# Recognition of an enterobacterial AMP-binding protein by an antibody Fv

The target was an AMP-binding protein from Enterobacteriaceae, represented by a sequence that may be a single domain of it. The site was a largely helical surface, bordered by loops and strands, where nonpolar side chains mixed with polar and acidic ones. The binder was an antibody Fv of 237 residues.

Target sequence: DAVERVARYLRQQGIGRGQVVGIIAEHSAQTVMVIYGILRCGAAFLPLNPALPTTRLYAMCRKAQVAHILYDPAMHELTQALALPASSLLQALATSALARE

Starting design: VH: QVQLVQSGAEVKKPGASVKVSCRASGYTITDYYMSWVRQAPGQGLEWMGWISALLGKTDYSQKLQGRVTMTTDTSTNTVYMELRTLQSDDTAVYYCARGPDILNPGPSNDYLRVWGQGTTVTVSS VL: DVVMTQSPLSLPVTLGQPASISCRSSQSLDVDEGNSYLNWFQQGPGQSPRRLIYKASNRDSGVPDRFSGSGSGTDFTLKISRVEAEDVGVYYCMQSLKTRLTFGGGTKVEIK

Backbone model:
Amino acid sequence: DAVERVARYLRQQGIGRGQVVGIIAEHSAQTVMVIYGILRCGAAFLPLNPALPTTRLYAMCRKAQVAHILYDPAMHELTQALALPASSLLQALATSALARE
Amino acid sequence: QVQLVQSGAEVKKPGASVKVSCRASGYTITDYYMSWVRQAPGQGLEWMGWISALLGKTDYSQKLQGRVTMTTDTSTNTVYMELRTLQSDDTAVYYCARGPDILNPGPSNDYLRVWGQGTTVTVSS
Amino acid sequence: DVVMTQSPLSLPVTLGQPASISCRSSQSLDVDEGNSYLNWFQQGPGQSPRRLIYKASNRDSGVPDRFSGSGSGTDFTLKISRVEAEDVGVYYCMQSLKTRLTFGGGTKVEIK
């Protein structure tokens, strides 16, 4: 259910096959389900370690051509500093499963 | 203490360009975003765009895209805003204002806490 | 871009009385519970804007405690508990959830 919600959310954002979604989140069961949701919509994922300098994270995103970032709410300010399209994991998980596909 | 000091008032004719400077002291301009905001007489605040020298990145308001260019000179710790093809409705006070920390993003939320004194640009025929 | 709407446009008040200003956004400014990216600014006559409130309810350093902010989601309020002569000016809300910043249209506070 969480996997399908994330996949649906990303498709609504125009994200799918051939695109990369960055993740700035702690290791958790929720994060694993979000990763599967990214894969379900046809995209690849790129884990982004928040302990790395902002310039390095930005360079990684540019190299991989990251189309969107999903982040834990605690990482909002870091994500804003990267200035790429982004949504919190909570927003992606809040997408209704009833309206999927 | 952090300060932003802007260049002086300008009077321009339609079709000309203006370049306003914003010199920062008390911090290094590569550490933070810088926004520019303008205010026409009797009107509200209008965000024009931001620049990050560290990331080599700018973003401009859709209304001004194509007419505005923001640049930096790190040797003088100065940010510039240039507006081209001026018309009478570009008459306004132009402010620089410091945006959030790029190097050490954190919960303090530094959006536009520090402002320059403003630069009046008058465009008249 | 996120549209910010303020009301009222003009707010005449009597010295010592409370004032209340409303700001509404076209989309939620919440990242999670308790974190709304809404700011309030004050601009006195002939002056640069000064930030009063960040994240909906946090006063900046040096801002008198008669100023308070509240709200979440799409609806926000700035209150001045007892208006003083120095509070005359225009007040703006601004969202900072998105990097493309947008301001409300302003509310002019004046002493009647």

All structures and binding effects described here came from computation, and none from measurement. Residues are numbered sequentially along each chain rather than by an antibody convention, and binder residues are marked heavy or light.

In the starting model, heavy L54 and L55 of CDR-H2 lay against target T55, with the latter also reaching Y58. Heavy Y33, W50 and K57 gathered around target A81 and A83, while CDR-H3 ran past target T54, E77, L78, Q80 and A81. The light chain met target P73, H76, E77 and Q80. Each mutant was built from and compared with the parent sequence, meaning the best design up to that point.

## 1. Heavy Y111G

The heavy Y111G change was predicted to be neutral for binding. This CDR-H3 tyrosine had rested against target Q80 and hydrogen-bonded to it, whereas glycine made no lasting contact. Also lost were the contacts of heavy L55 with target T55 and heavy P105 with target A81, and the salt bridge from light K55 to target E77. The contacts did not explain why these losses cost so little. The parent sequence was retained.

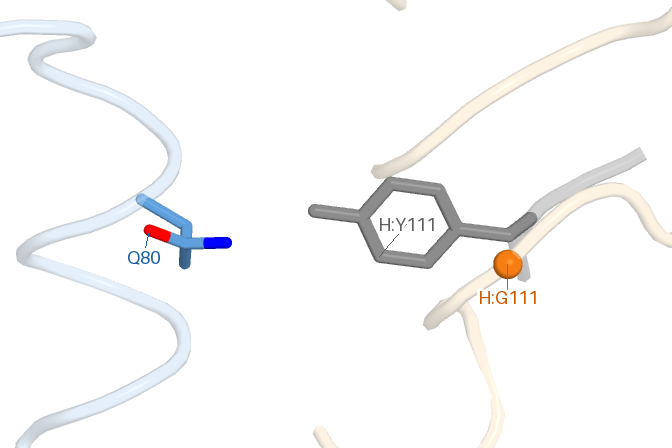
Heavy Y111G beside target Q80, with the old side chain in gray, the new one in orange and target residues in blue. Only one of the repeated predictions is pictured each time, with dashes for its possible hydrogen bonds; only those that persist from model to model count as bonds in the text.

## 2. Light V31A

The light V31A mutant's predicted affinity for the target decreased. In CDR-L1, valine had fitted against the rings of target P73 and H76. With alanine, the complex could not be modelled reliably, so the new contacts were unknown. A lone methyl group was plausibly too small to cover both rings, and valine stayed.

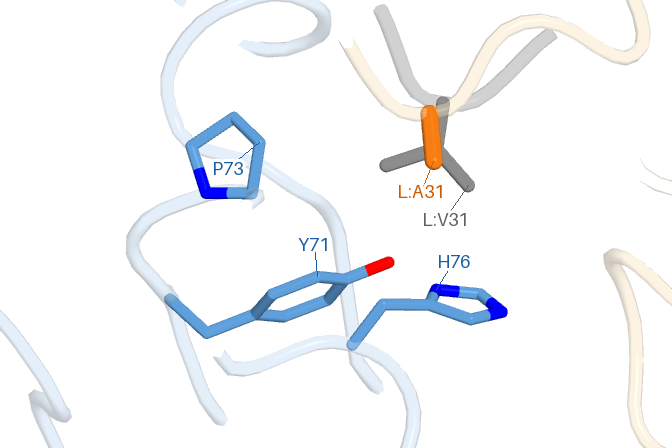
Light V31A with target Y71, P73 and H76.

## 3. Light S96N

With light S96N, recognition of the target was expected to continue essentially unaltered. Serine and asparagine at this CDR-L3 position both hydrogen-bonded to target Q80 through the binder's backbone. A main-chain bond can survive a modest change of side chain, which probably accounted for the tolerance. The replacement was not kept.

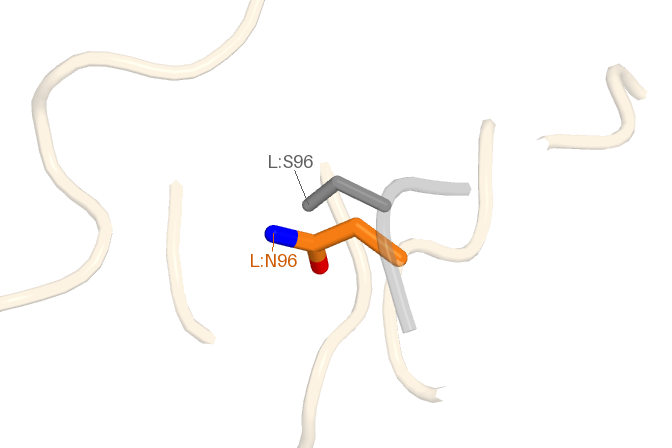
Light S96N, with no target residue near enough to be drawn.

## 4. Heavy G106R

Incorporating heavy G106R did not appreciably alter computed affinity. The CDR-H3 glycine had only grazed target E77, and arginine did no more. Although a positive side chain near a glutamate might seem attractive, a salt bridge needs the charged groups to meet, and none formed here. The parent sequence kept its glycine.

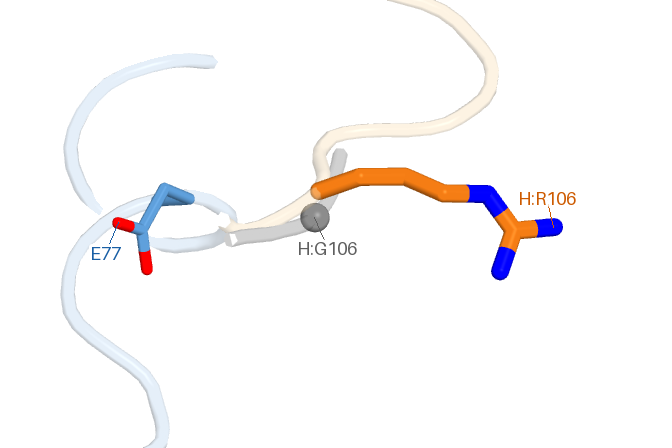
Heavy G106R near target E77.

## 5. Heavy P100F

Benchmarked against the parent sequence, the heavy P100F mutant ranked higher for predicted binding. Proline at this CDR-H3 position had made no persistent contact, while phenylalanine settled against target Q80. An aromatic face can cover both the methylene groups and the flat amide of a glutamine. That added surface apparently outweighed the loss of hydrogen bonds to Q80 from heavy Y111 and the backbone of light L97. This mutant became the parent sequence.

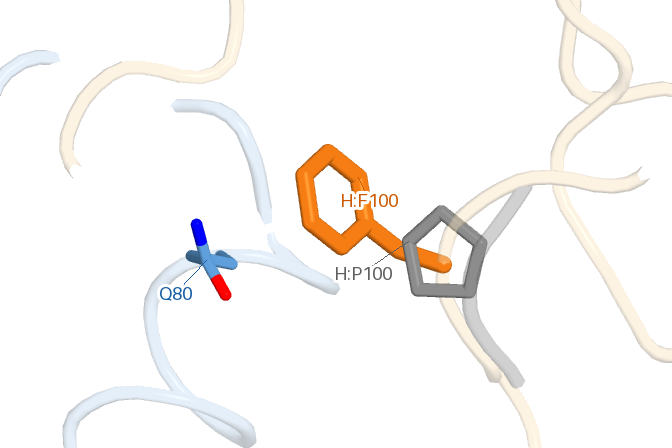
Heavy P100F with target Q80.

## 6. Heavy P105A

Introduced into this binder, heavy P105A was a setback for predicted binding. The CDR-H3 proline had nestled among target E77, L78 and A81, but alanine reached only L78. Proline offers a compact nonpolar ring and also restrains the backbone, and giving up either could have contributed. The replacement was discarded.

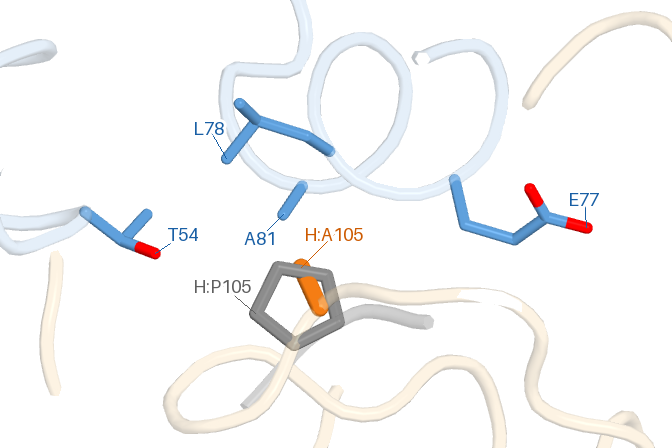
Heavy P105A among target T54, E77, L78 and A81.

## 7. Heavy D101F

The heavy D101F change was computed to hurt binding. Aspartate in CDR-H3 had just brushed target A81, and phenylalanine found no stable partner on the target. A new hydrogen bond from the light L97 backbone to target H76 did not compensate. So marginal a lost contact hardly explained the decline, though aspartate may have supported the shape of its loop. It remained in place.

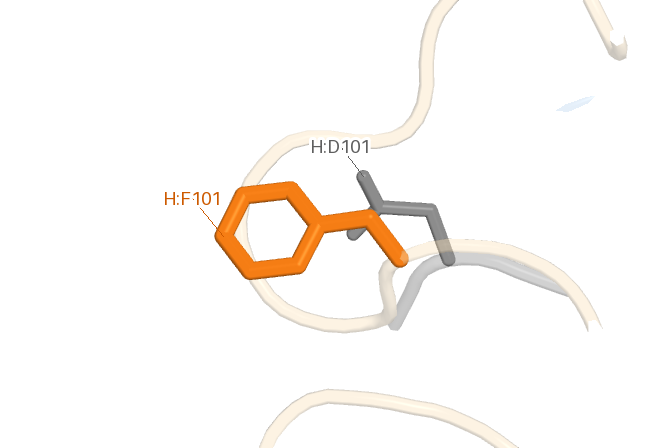
Heavy D101F, with no target residue close enough to appear.

## 8. Light L97P

The light L97P mutant's modelled affinity for the target fell. Leucine and proline alike only skimmed target H76 and Q80. Elsewhere, light Y37 lost its packing against target E77, while the backbone of light V31 gained a hydrogen bond to target S88. Proline restricts the main chain and lacks an amide hydrogen, so it may have disturbed CDR-L3 and shifted the light chain's fit. Leucine was retained.

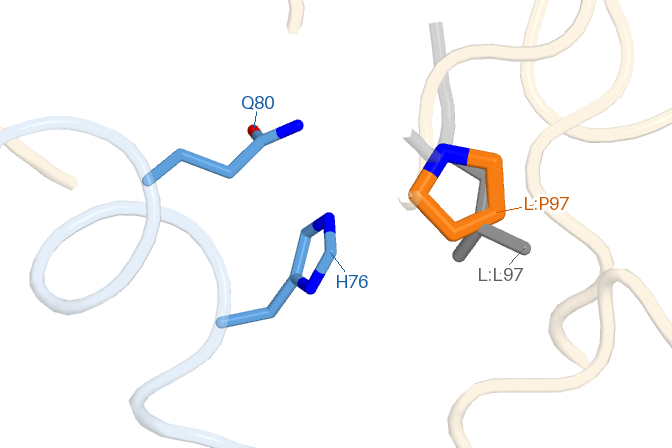
Light L97P near target H76 and Q80.

## 9. Heavy P107L

With heavy P107L in place, predicted recognition of the target stayed much the same. This CDR-H3 proline had been in marginal contact with target E77, and leucine made no consistent contact. The light L97 backbone regained its hydrogen bond to target Q80. Position 107 seemed peripheral to the interface, and the replacement was not carried forward.

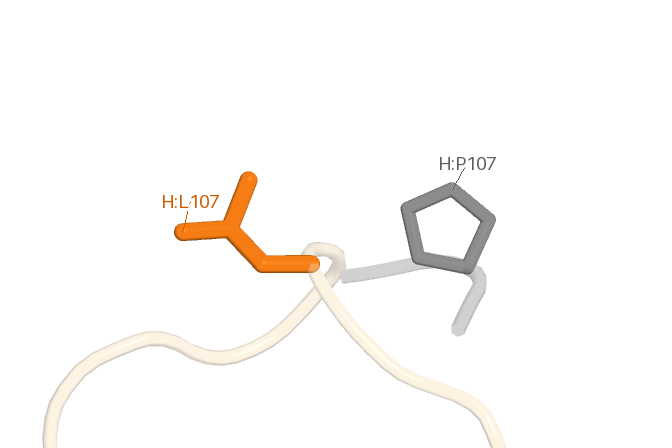
Heavy P107L, with the old binder laid onto the new pose and no target residue near enough to be drawn.

## 10. Light V31I

Incorporating light V31I left expected affinity about where it was. Isoleucine preserved valine's contacts with target P73 and H76 and extended to Y71, while the light L97 backbone gained hydrogen bonds to target H76 and Q80. Taken with the alanine result, this suggested that a branched nonpolar side chain suited the position and that valine was already large enough. The parent sequence stood.

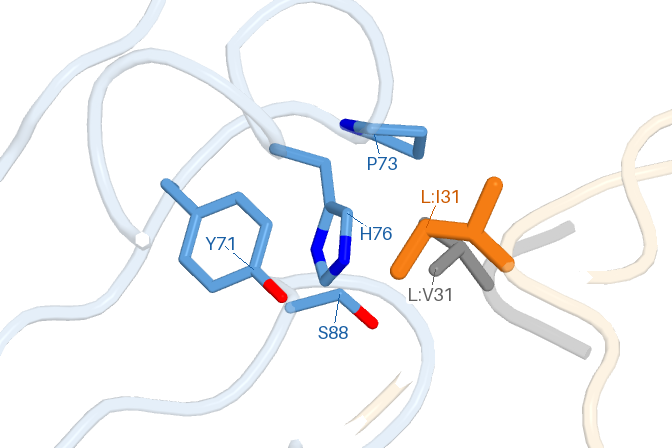
Light V31I with target Y71, P73, H76 and S88.

## 11. Heavy P105K

Set against the parent sequence, the heavy P105K mutant ranked lower for computed binding. Lysine still touched target L78 and formed a hydrogen bond to the backbone of target L52, but it gave up proline's contacts with E77 and A81. Light Y37 and the light L97 backbone also gained hydrogen bonds to target H76. These polar additions apparently could not replace the close fit of the ring, and proline was kept.

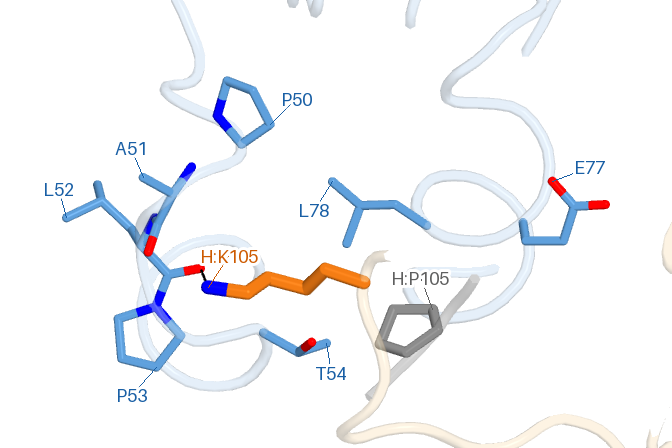
Heavy P105K with nearby target residues, including L52, T54, E77 and L78.

## 12. Light S96R

In this binder, light S96R was a step backward for predicted binding. Arginine preserved the backbone hydrogen bond to target Q80, added a side-chain bond to it and formed a salt bridge with target E77. The light L97 backbone also gained bonds to target H76 and Q80. The contacts therefore did not account for the result. One possibility was that confining and desolvating a long, charged side chain cost more than it returned, a cost that serine and asparagine would largely have escaped. The mutant was set aside.

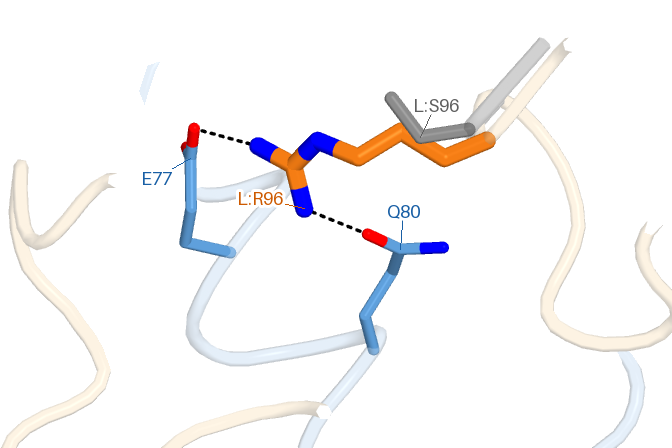
Light S96R with target E77 and Q80.

## 13. Heavy P105D

The heavy P105D change was predicted to hurt binding severely. No trustworthy model of the complex emerged, so aspartate's contacts could not be assigned. In proline's place, a carboxylate would have faced the nonpolar L78 and A81 of the target and the like charge of E77. That mismatch may have compounded the loss of the ring. The parent sequence was unchanged.

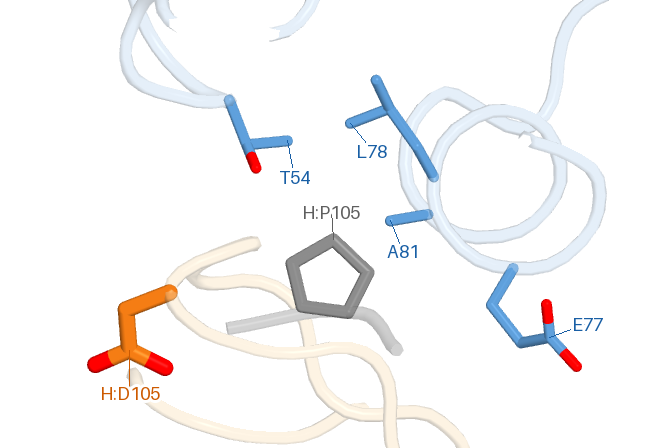
Heavy P105D, with the mutant laid onto the earlier design's pose beside target T54, E77, L78 and A81.

## 14. Heavy P105H

The heavy P105H mutant's computed affinity for the target dropped sharply. Histidine held none of proline's contacts with target E77, L78 and A81, although the light L97 backbone gained a hydrogen bond to target H76. A larger, polar ring was seemingly no substitute. Small, basic, acidic and aromatic replacements had all fallen short, pointing to proline's particular shape or backbone restraint, and it stayed.

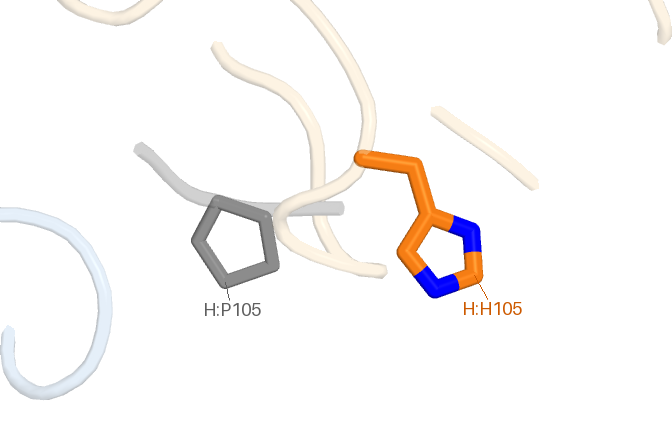
Heavy P105H, with the old binder laid onto the new pose and no target residue close enough to be shown.

## 15. Light K98G

With light K98G, recognition of the target was predicted to improve. The CDR-L3 lysine had made no sustained contact, whereas glycine hydrogen-bonded to target Q80 through its backbone. On either side, the light L97 backbone gained a bond to target H76 and light T99 came to rest against target A83. Glycine permits backbone angles that other residues disfavor, and it probably let the loop settle more closely onto the target. This mutant became the parent sequence.

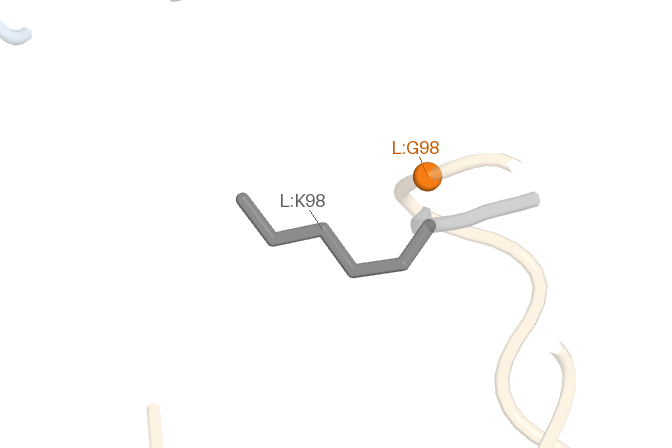
Light K98G, with no target residue within drawing distance.

## 16. Light T99V

Incorporating light T99V made little difference to modelled affinity. Threonine in CDR-L3 had touched target Q80 and A83. Valine, similar in shape but lacking the hydroxyl, touched only A83, and the neighboring light G98 lost its backbone bond to Q80. This hinted that the benefit of glycine had not rested on that bond alone. Threonine was retained.

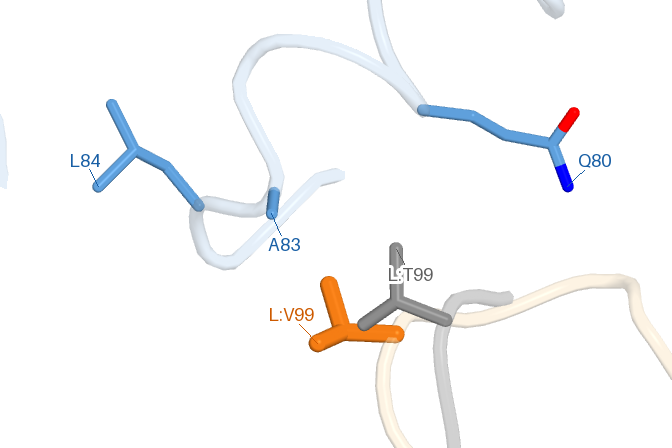
Light T99V with target Q80, A83 and L84.

## 17. Heavy L55F

Compared with the parent sequence, the heavy L55F mutant ranked higher for predicted binding. Leucine and phenylalanine at this CDR-H2 position both lay against target T55 and Y58. As the partners were unchanged, the gain presumably came from a better fit, with the broad aromatic ring covering more of the threonine and tyrosine. The replacement was kept.

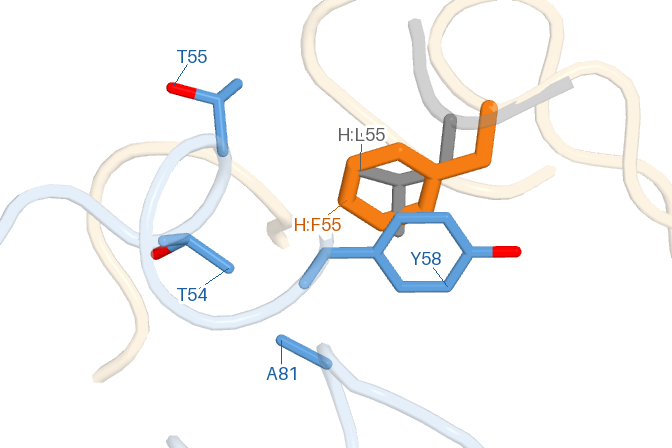
Heavy L55F with target T54, T55, Y58 and A81.

## The resulting design

The best design carried heavy L55F/P100F and light K98G. It ranked far above the starting design for predicted binding, although its modelled interface was only moderately certain.

Final design: VH: QVQLVQSGAEVKKPGASVKVSCRASGYTITDYYMSWVRQAPGQGLEWMGWISALFGKTDYSQKLQGRVTMTTDTSTNTVYMELRTLQSDDTAVYYCARGFDILNPGPSNDYLRVWGQGTTVTVSS VL: DVVMTQSPLSLPVTLGQPASISCRSSQSLDVDEGNSYLNWFQQGPGQSPRRLIYKASNRDSGVPDRFSGSGSGTDFTLKISRVEAEDVGVYYCMQSLGTRLTFGGGTKVEIK

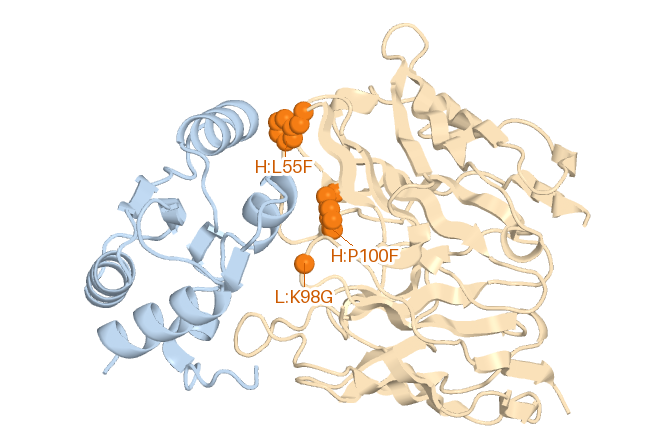
The whole final complex, with the target in pale blue, the binder in pale orange and the side chains that differ from the start as orange spheres.

## What the target asked of a binder

The predictions favored well-fitted nonpolar side chains on the helical surface. These were phenylalanine at heavy 55 against target T55 and Y58, phenylalanine at heavy 100 against target Q80, and above all proline at heavy 105 among target E77, L78 and A81. Target P73 and H76 were suited by valine or isoleucine at light 31. In CDR-L3, the predictions favored glycine at light 98 and a modestly sized polar residue at light 96, in a loop whose backbone bonded to target H76 and Q80.

Other contacts completed the final model but were never tested by replacement. Heavy Y33, W50 and K57 surrounded target A81 and A83, the heavy I102 backbone bonded to target T54, and heavy N109 met target E77 and Q80. Light Y37 and K55 supplied a hydrogen bond and a salt bridge to target E77.

The predictions argued against replacing heavy P105, especially with aspartate or histidine, and against shrinking light V31. They also disfavored proline at light 97 and phenylalanine at heavy 101. Adding positive charge near target E77 brought no computed benefit, being neutral at heavy 106 and detrimental at heavy 105 and light 96.